The target was an ECF-subfamily RNA polymerase sigma-70 factor from Alphaproteobacteria. Its site was a largely helical surface on which hydrophobic side chains were bordered by charged ones, mostly basic. All structures and binding changes described here came from computational prediction, and none was measured.

Target sequence: MAIEEHIPALRRYARALVRDGDWADDLVQDCLERGISRFAQFQPGTNLRTWLFTILHNLHCDTLRRQNRRGVHVPIDDWLDNVQTGAEQPRAMHLRDFRRAFRGLPESDQQILLLIGVEGFSYEEVAQVLNVAVGTVKSRLFRARNRLKTRESEMNTPNATPNREGALAT

Starting 80-residue minibinder: MSELLKKIVAAKNPKEAAEVIENFIKEQRAKGLSLDEIEDLLNETASEMRAMIKAGDKRASDDSQIIVKLRMLLFAQVQQ

Here is the predicted structure of the unmutated complex.
Amino acid sequence: MAIEEHIPALRRYARALVRDGDWADDLVQDCLERGISRFAQFQPGTNLRTWLFTILHNLHCDTLRRQNRRGVHVPIDDWLDNVQTGAEQPRAMHLRDFRRAFRGLPESDQQILLLIGVEGFSYEEVAQVLNVAVGTVKSRLFRARNRLKTRESEMNTPNATPNREGALAT
Amino acid sequence: MSELLKKIVAAKNPKEAAEVIENFIKEQRAKGLSLDEIEDLLNETASEMRAMIKAGDKRASDDSQIIVKLRMLLFAQVQQ
């Protein structure tokens, strides 16, 4: 019941972070199971959403550690995703460039942007979720914003646009 | 300037801006707009914000534009 209220936010974050819908749903399921089984350890009067996101983050880190131990590593741009097909409508071109820029960021930058910009966590809450100092959250956010702006700008340059048929150079 | 954009630029922090956008989406869904129509409205707002930034209008910032685009990205993913 109380945990259930946070499922949409957990799914949104997990799907944005993991990129594989099935793996994201598994991560959320594991988070909910962990949260339910450990609910007696939750401190009443503290932020349940932050606690659940901390569980999710820790489980995600464990997954990455397990992948690294086996020698399997999914590069940040290895996700060739089929979302580029059929979705290249004119109204979607702006979003496509942004998606590629965002996906090109280090995962730590993606996490900061999502937690602060989408989920609305305070700096202190993000510091708790990610287990870092608040100063690290602030500096990481600043760099993530700048890097995102730069990468998107590079994708929107006229030189990145495919030439029209036969019109080049004349 | 659109009503959505006015509320976004008035937001004091990322949490307020995200809430403004989420509430806007809920309102348009309640009015019967399709997901594609809502995405178009959000994209138009992002374009307005870009124009404000290029004009040097301090009411708009790169941070606010990023928040709108992040909400657009996640809105499209969740609504599949």
């Amino acid at each position: 019941m109380a945990i259930e209220e946070h499922i949409p936010a957990l799914r949104r974050y997990a799907r944005a972070l993991v990129r594989d819908g099935d793996w994201a749903d598994d991560l959320v399921q594991d988070c909910l199971e962990r949260g339910i089984s450990r609910f007696a350890q939750f401190q009443p009067g503290t932020n349940l959403r932050t606690w659940l996101f901390t569980i999710l983050h820790n489980l995600h880190c464990d997954t990455l550690r397990r992948q690294n131990r086996r020698g399997v590593h999914v590069p940040i741009d290895d996700w060739l995703d089929n979302v580029q097909t059929g979705a290249e409508q004119p109204r979607a071109m702006h979003l496509r460039d942004f998606r590629r820029a965002f996906r090109g960021l280090p995962e730590s930058d993606q996490q900061i942007l999502l937690l602060i910009g989408v989920e609305g966590f305070s700096y202190e809450e993000v510091a708790q979720v990610l287990n870092v100092a608040v100063g690290t959250v602030k500096s990481r956010l600043f760099r993530a914003r700048n890097r995102l702006k730069t990468r998107e700008s590079e994708m929107n340059t006229p030189n990145a646009t495919p030439n029209r048929e036969g019109a080049l150079a004349t | 300037m659109s009503e959505l954009l006015k509320k976004i630029v008035a937001a004091k922090n990322p949490k307020e801006a995200a809430e403004v956008i989420e509430n806007f989406i809920k309102e348009q869904r309640a009015k019967g707009l399709s997901l594609d129509e809502i995405e178009d409205l959000l994209n138009e707002t992002a374009s307005e914000m870009r124009a404000m930034i290029k004009a040097g209008d301090k009411r708009a910032s790169d941070d606010s534009q990023i928040i709108v685009k992040l909400r657009m990205l996640l809105f499209a993913q969740v609504q599949q």

The starting binder engaged the site through helix 4. Its Ile66, Leu70, Leu73 and Leu74 lay against a surface that included target Phe98, Phe102, Leu113, Leu114, Val118 and Leu148. Binder Asp62, Asp63 and Lys69 formed salt bridges with target Lys149, Arg145 and Glu152, respectively. Each trial was built on the best design so far, termed the baseline, and all substitutions were in the binder.

In trial 1, variant p.Leu74Asp was annotated as lowering predicted affinity. In helix 4, Leu74 had rested against target Arg12, Ala16, Leu114 and Val118, whereas the aspartate variant could not be placed reliably on the target. Burying a carboxylate among these mostly nonpolar neighbours was probably costly. The starting design remained the baseline.

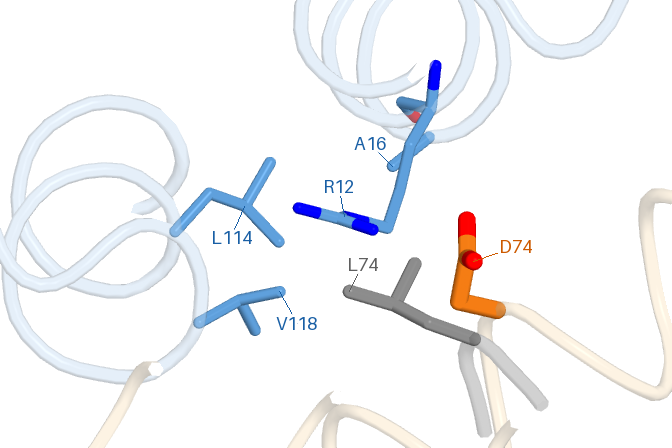
Substitution p.Leu74Asp, with the old side chain in gray, the new one in orange, and target Arg12, Ala16, Leu114 and Val118 in blue. Each close-up shows one of several predicted models, with close polar atoms joined by dashes; only those that persist from model to model count as bonds in the text.

In trial 2, predicted affinity following p.Pro14Lys, with the baseline as reference, was maintained. Pro14, in helix 2, had only grazed target Gly117, and lysine found no stable partner. The binder shifted and its Arg71 lost packing against target Val118, apparently at little cost. The substitution was not retained.

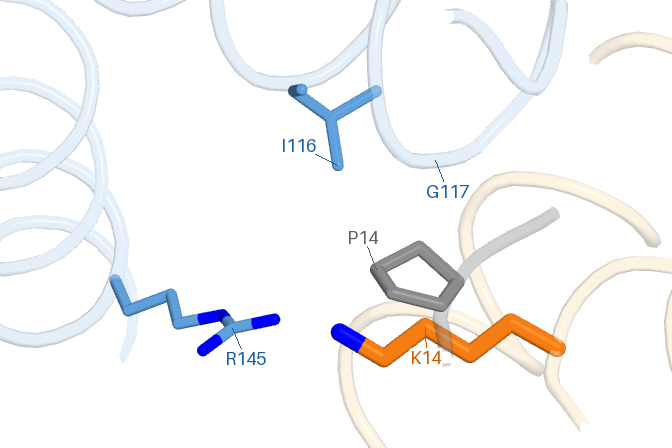
Substitution p.Pro14Lys with target Ile116, Gly117 and Arg145.

In trial 3, predicted binding under p.Val78Glu was greatly improved. Val78, in helix 4, had leaned against target Arg12, and glutamate turned that contact into a salt bridge. Binder Glu22 also paired with this arginine, Lys15 hydrogen-bonded to the backbone of target Gly120, and binder Gln77 met target Arg15. Charge complementarity at this basic edge plausibly drove the gain, and the variant became the baseline.

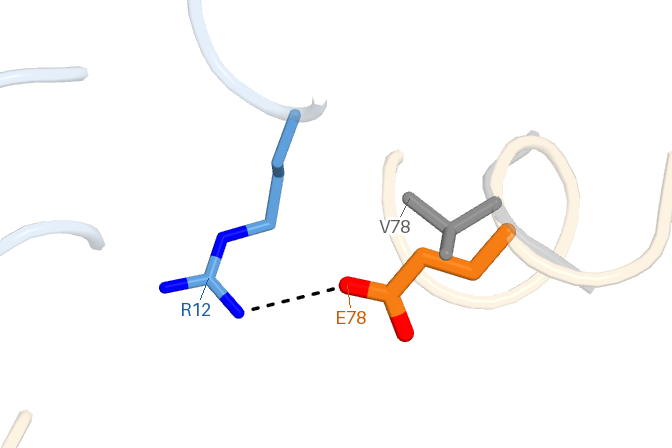
Substitution p.Val78Glu with target Arg12.

In trial 4, variant p.Leu73Val was predicted to be affinity-lowering. Leu73, in helix 4, had contacted target Arg99, and valine touched both that residue and target Leu95. The binder shifted, gaining contacts through Glu39 and Asn43 but losing those of Pro14 and Lys15 with target Ile116 and Gly120. The shorter side chain may have required a less favorable seating. The baseline was unchanged.

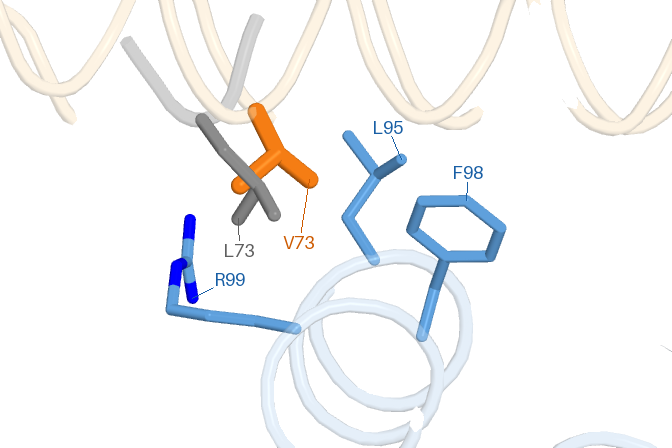
Substitution p.Leu73Val with target Leu95, Phe98 and Arg99.

In trial 5, modelled affinity following p.Asp62Gly, p.Leu74Ser and p.Gln80Lys stayed near that of the baseline. Gly62 kept little of the aspartate's contact with target Lys149, and loop residue 80 remained marginal. Ser74 retained only target Arg12 among the leucine's partners, and binder Glu78 lost its salt bridge. The contacts did not explain why these losses were tolerated. The set was not carried forward.

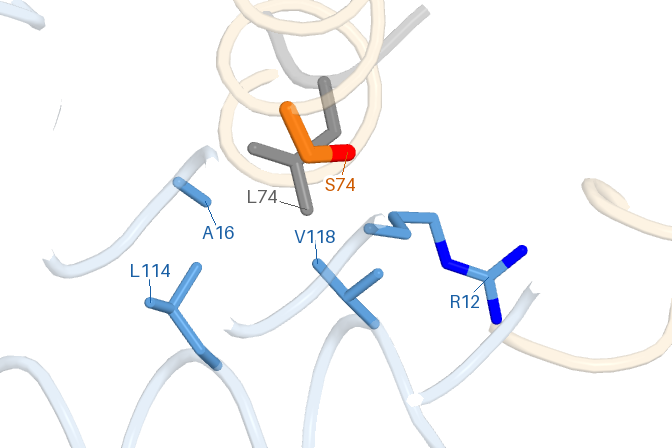
Substitution p.Leu74Ser with target Arg12, Ala16, Leu114 and Val118.

In trial 6, computed binding under p.Met72Phe was severely impaired. Both side chains at this helix 4 position touched target Leu95, but the binder moved, breaking the bonds from its Lys15 to target Gly120 and from its Glu22 to target Arg12. Despite some new packing elsewhere, a rigid ring seemed to fit less well than flexible methionine, which was kept.

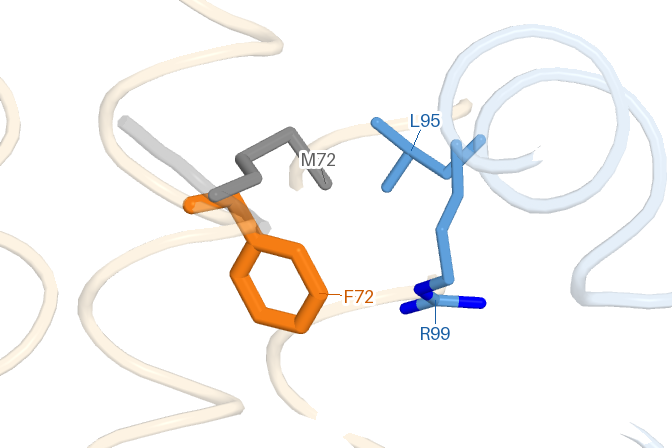
Substitution p.Met72Phe with target Leu95 and Arg99.

In trial 7, variant p.Lys69Tyr was annotated as strongly affinity-lowering in the prediction. Lys69, in helix 4, had lain against target Phe98 while pairing with target Glu152. Tyrosine touched both but could not form the salt bridge, suggesting that the positive charge mattered. Binder Lys15 and Gln77 also lost contacts, and lysine was retained.

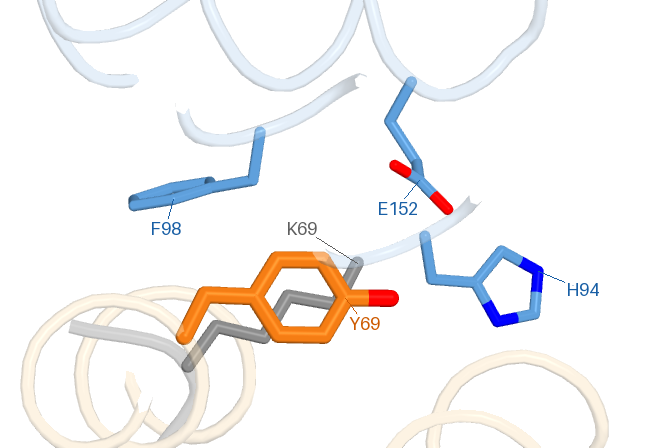
Substitution p.Lys69Tyr with target His94, Phe98 and Glu152.

In trial 8, predicted affinity following p.Gln65Leu, p.Leu73Lys and p.Glu78Ser, all in helix 4, fell far below that of the baseline. Gln65 had lacked a stable partner, Leu73 had touched target Arg99, and Glu78 had paired with target Arg12. No reliable bound arrangement emerged. Placing lysine near an arginine and removing a salt bridge could both have contributed, but their effects were not separated. The set was discarded.

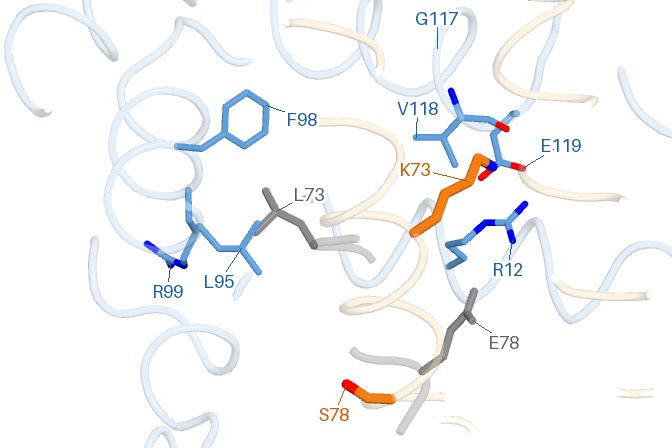
Substitutions p.Leu73Lys and p.Glu78Ser laid onto the baseline pose, with target residues including Arg12, Leu95, Phe98 and Arg99.

In trial 9, modelled binding under p.Leu70Ile was greatly impaired. Leu70, in helix 4, had nestled among target Phe98, Phe102 and Leu113. In a shifted pose, isoleucine reached target Leu113 and Val118 but neither aromatic ring. Branching closer to the backbone probably gave it the wrong shape for the pocket, despite equal size. Leucine was kept.

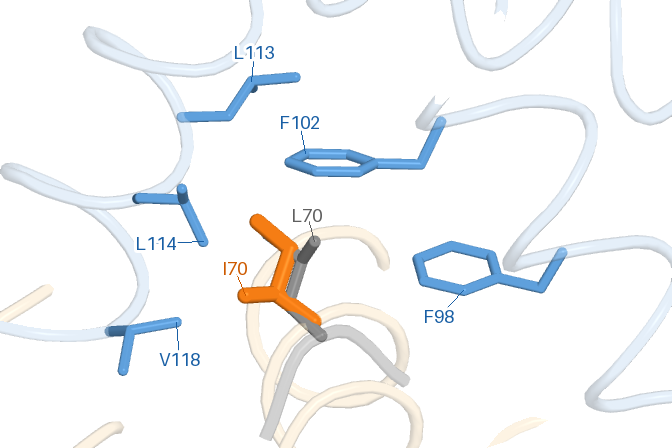
Substitution p.Leu70Ile with target Phe98, Phe102, Leu113, Leu114 and Val118.

In trial 10, variant p.Ile67Asp was predicted to be affinity-enhancing. Aspartate preserved this helix 4 position's contact with target Gly117 and added a salt bridge to target Arg145. The binder resettled, bringing its Asn43 and Lys69 against target Leu95 while its Pro14 and Lys15 lost contacts. The charge pair, the new seating or both may have helped. This variant became the baseline.

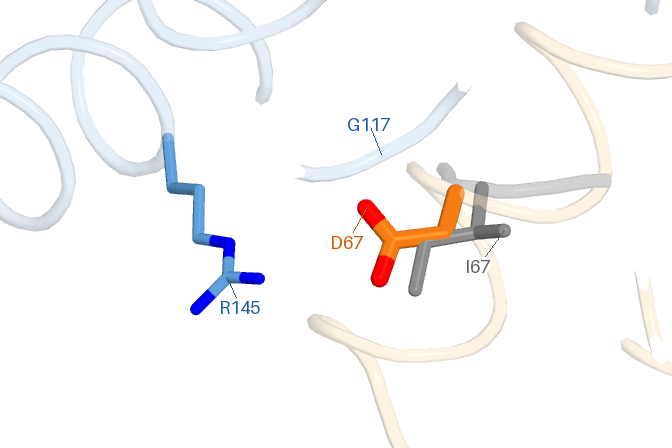
Substitution p.Ile67Asp with target Gly117 and Arg145.

In trial 11, computed affinity following p.Leu70Ile, with the updated baseline as reference, decreased sharply. Leucine had still contacted target Phe98, Phe102 and Leu113, whereas isoleucine made no persistent contact and the binder adopted a different pose. The same result in a second background supported a requirement for shape beyond hydrophobicity. The baseline stood.

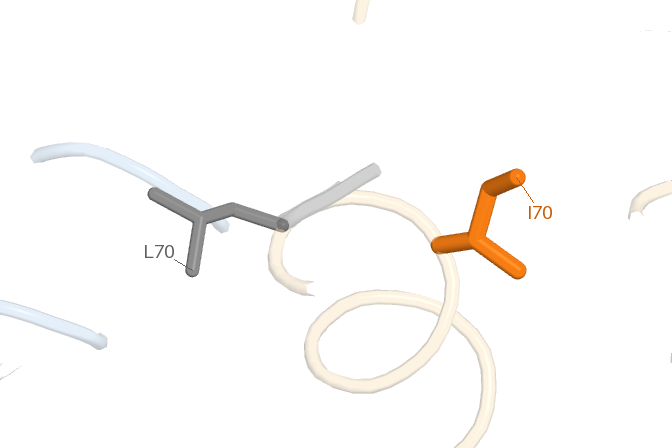
Substitution p.Leu70Ile, with the baseline binder laid onto the new pose and no target residue near enough to draw.

In trial 12, predicted binding under p.Ala18Asn, p.Leu73Ile and p.Ala76Leu was improved. In helix 2, Asn18 hydrogen-bonded to the backbone of target Val118, which alanine had only brushed. In helix 4, Ile73 added target Leu95 and Phe98 to the existing Arg99 contact, and Leu76 lightly touched target Leu95 and Arg99, where alanine had made no steady contact. Binder Asn43 gained a bond to the backbone of target Ala92, although binder Asp67 lost its salt bridge. No substitution could be credited alone, and all three entered the baseline.

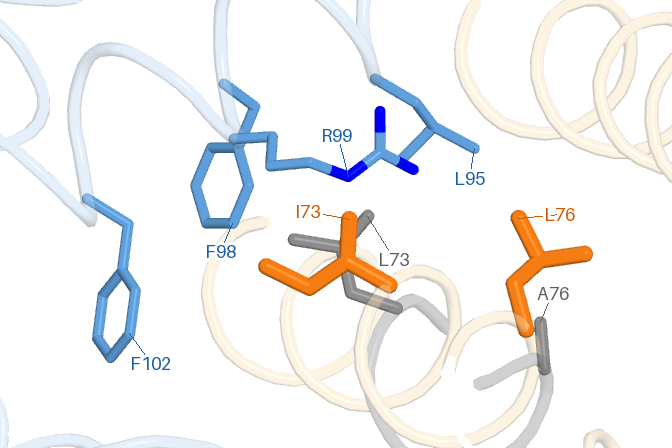
Substitutions p.Leu73Ile and p.Ala76Leu with target Leu95, Phe98, Arg99 and Phe102.

In trial 13, the variant combining p.Asn18Ser, p.Ile66Lys and p.Leu74Phe was annotated as lowering predicted affinity. The shorter Ser18 lost the bond to target Val118. Lys66, in helix 4, added target Phe98 to its contacts but brought positive charge beside target Arg145 and Lys149. Phe74 exchanged target Arg12 and Val118 for Phe102 and Arg103. Any of these changes could have contributed, as could polar contacts lost from helix 3. None was retained.

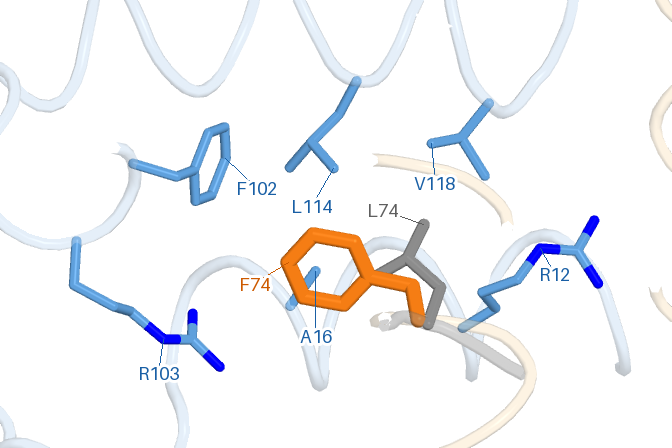
Substitution p.Leu74Phe with target Arg12, Ala16, Phe102, Arg103, Leu114 and Val118.

In trial 14, modelled affinity following p.Asn43Phe, p.Leu74Tyr and p.Leu76Asp decreased greatly relative to the baseline. In helix 3, Asn43 had hydrogen-bonded to the backbone of target Ala92, His94 and Leu95, whereas phenylalanine offered only packing. Tyr74 left target Leu114 and bonded to target Glu119 and the backbone of Arg12 and Tyr13. Binder Asp76 paired with target Arg99. These additions may not have offset the lost helix 3 bonds, which included those of binder Asp40 and Ser47, but the cause was not isolated. The set was dropped.

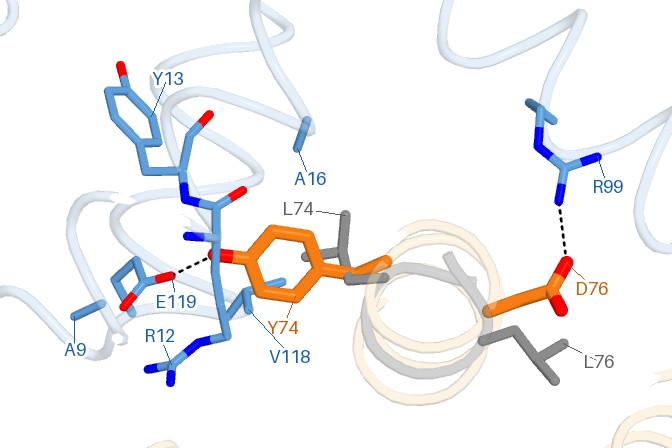
Substitutions p.Leu74Tyr and p.Leu76Asp with target residues including Arg12, Tyr13, Arg99 and Glu119.

In trial 15, computed binding under p.Glu39Tyr was preserved. Glu39, in helix 3, had touched target Leu95 and paired with target Arg99. Tyrosine traded the salt bridge for added packing against target Leu80 and Ala92 and hydrogen bonds to the target backbone at Ala92 and Arg96. The exchange appeared roughly even, and glutamate was kept.

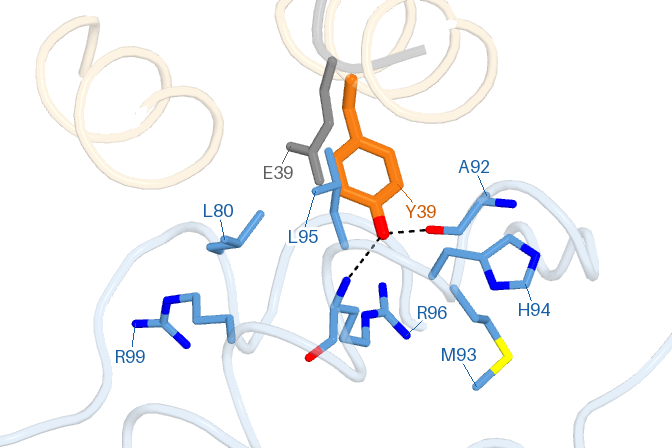
Substitution p.Glu39Tyr with target residues including Leu80, Ala92, Leu95, Arg96 and Arg99.

In trial 16, variant p.Leu70Tyr was predicted to be strongly affinity-lowering. Tyrosine kept the leucine's contacts with target Phe98, Phe102, Leu113 and Val118 and added Leu114, while binder Glu39 and Asp40 lost their salt bridges. The nonpolar pocket probably accommodated the larger ring and its hydroxyl poorly. Leucine remained in the baseline.

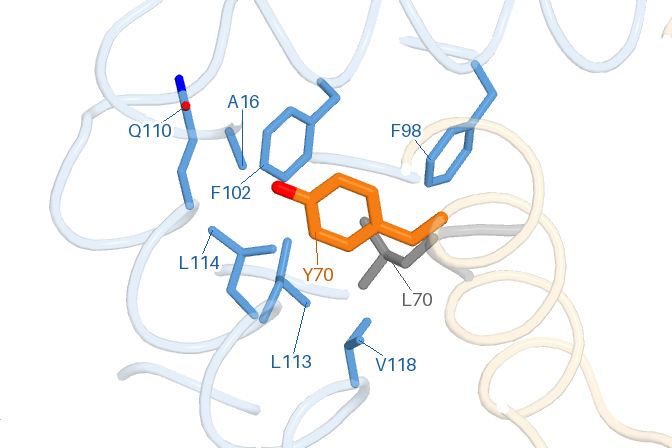
Substitution p.Leu70Tyr with target residues including Phe98, Phe102, Leu113, Leu114 and Val118.

In trial 17, predicted affinity following p.Gln77Asn was maintained at about the baseline level. Gln77, near the end of helix 4, had hydrogen-bonded to the backbone of target Arg15, and the shorter amide made no lasting contact. The salt bridge from binder Asp40 to target Arg91 also disappeared, suggesting that neither interaction was essential. The substitution was not adopted.

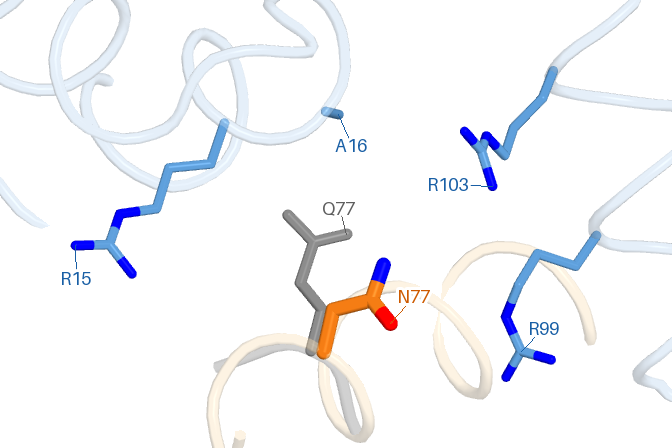
Substitution p.Gln77Asn with target Arg15, Ala16, Arg99 and Arg103.

In trial 18, modelled binding under p.Leu42Phe, p.Asp62His and p.Ile66Tyr was preserved. Phe42, in helix 3, touched target Leu95 as leucine had, and His62 met target Lys149 more fully than aspartate. Tyr66 left target Arg145, reached target Phe98, and hydrogen-bonded to target Glu152 and the Lys149 backbone. These positions seemed to accept rings without net benefit, and the baseline was unchanged.

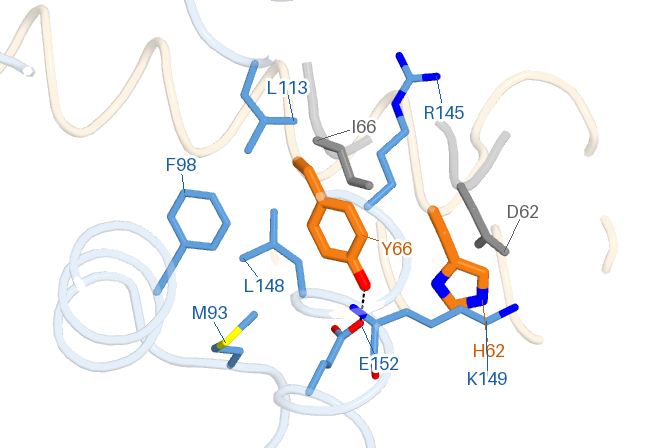
Substitutions p.Ile66Tyr and p.Asp62His with target residues including Phe98, Arg145, Leu148, Lys149 and Glu152.

The best design overall was that of trial 12, carrying p.Ala18Asn, p.Ile67Asp, p.Leu73Ile, p.Ala76Leu and p.Val78Glu. Its predicted binding was far better than that of the starting design, and its interface was modelled with confidence.

Final sequence: MSELLKKIVAAKNPKEANEVIENFIKEQRAKGLSLDEIEDLLNETASEMRAMIKAGDKRASDDSQIDVKLRMILFLQEQQ

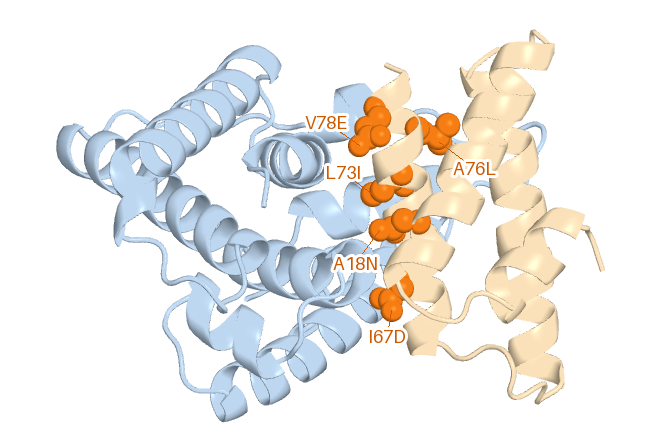
The final complex, with the target in pale blue, the binder in pale orange and side chains differing from the start as orange spheres.

Taken together, the predictions favored a hydrophobic face on binder helix 4, centered on Leu70 against target Phe98, Phe102, Leu113 and Val118. They favored leucine or isoleucine at binder position 73 and flexible methionine at 72. Nothing tested at 74 surpassed leucine, although serine was tolerated in one combination.

Around this core, the predictions favored complementary charges: glutamate at binder position 78 facing target Arg12, lysine at 69 facing target Glu152, and aspartate at 67 near target Arg145, although that last salt bridge did not persist. Binder Asn18 and Asn43 supplied hydrogen bonds to the target backbone, but were varied only in combinations. Binder positions 14, 39, 42, 62, 66 and 77 each tolerated some change. The predictions argued against isoleucine or tyrosine at 70, tyrosine at 69, phenylalanine at 72, valine at 73 and aspartate at 74, and against adding contacts at the expense of pocket fit.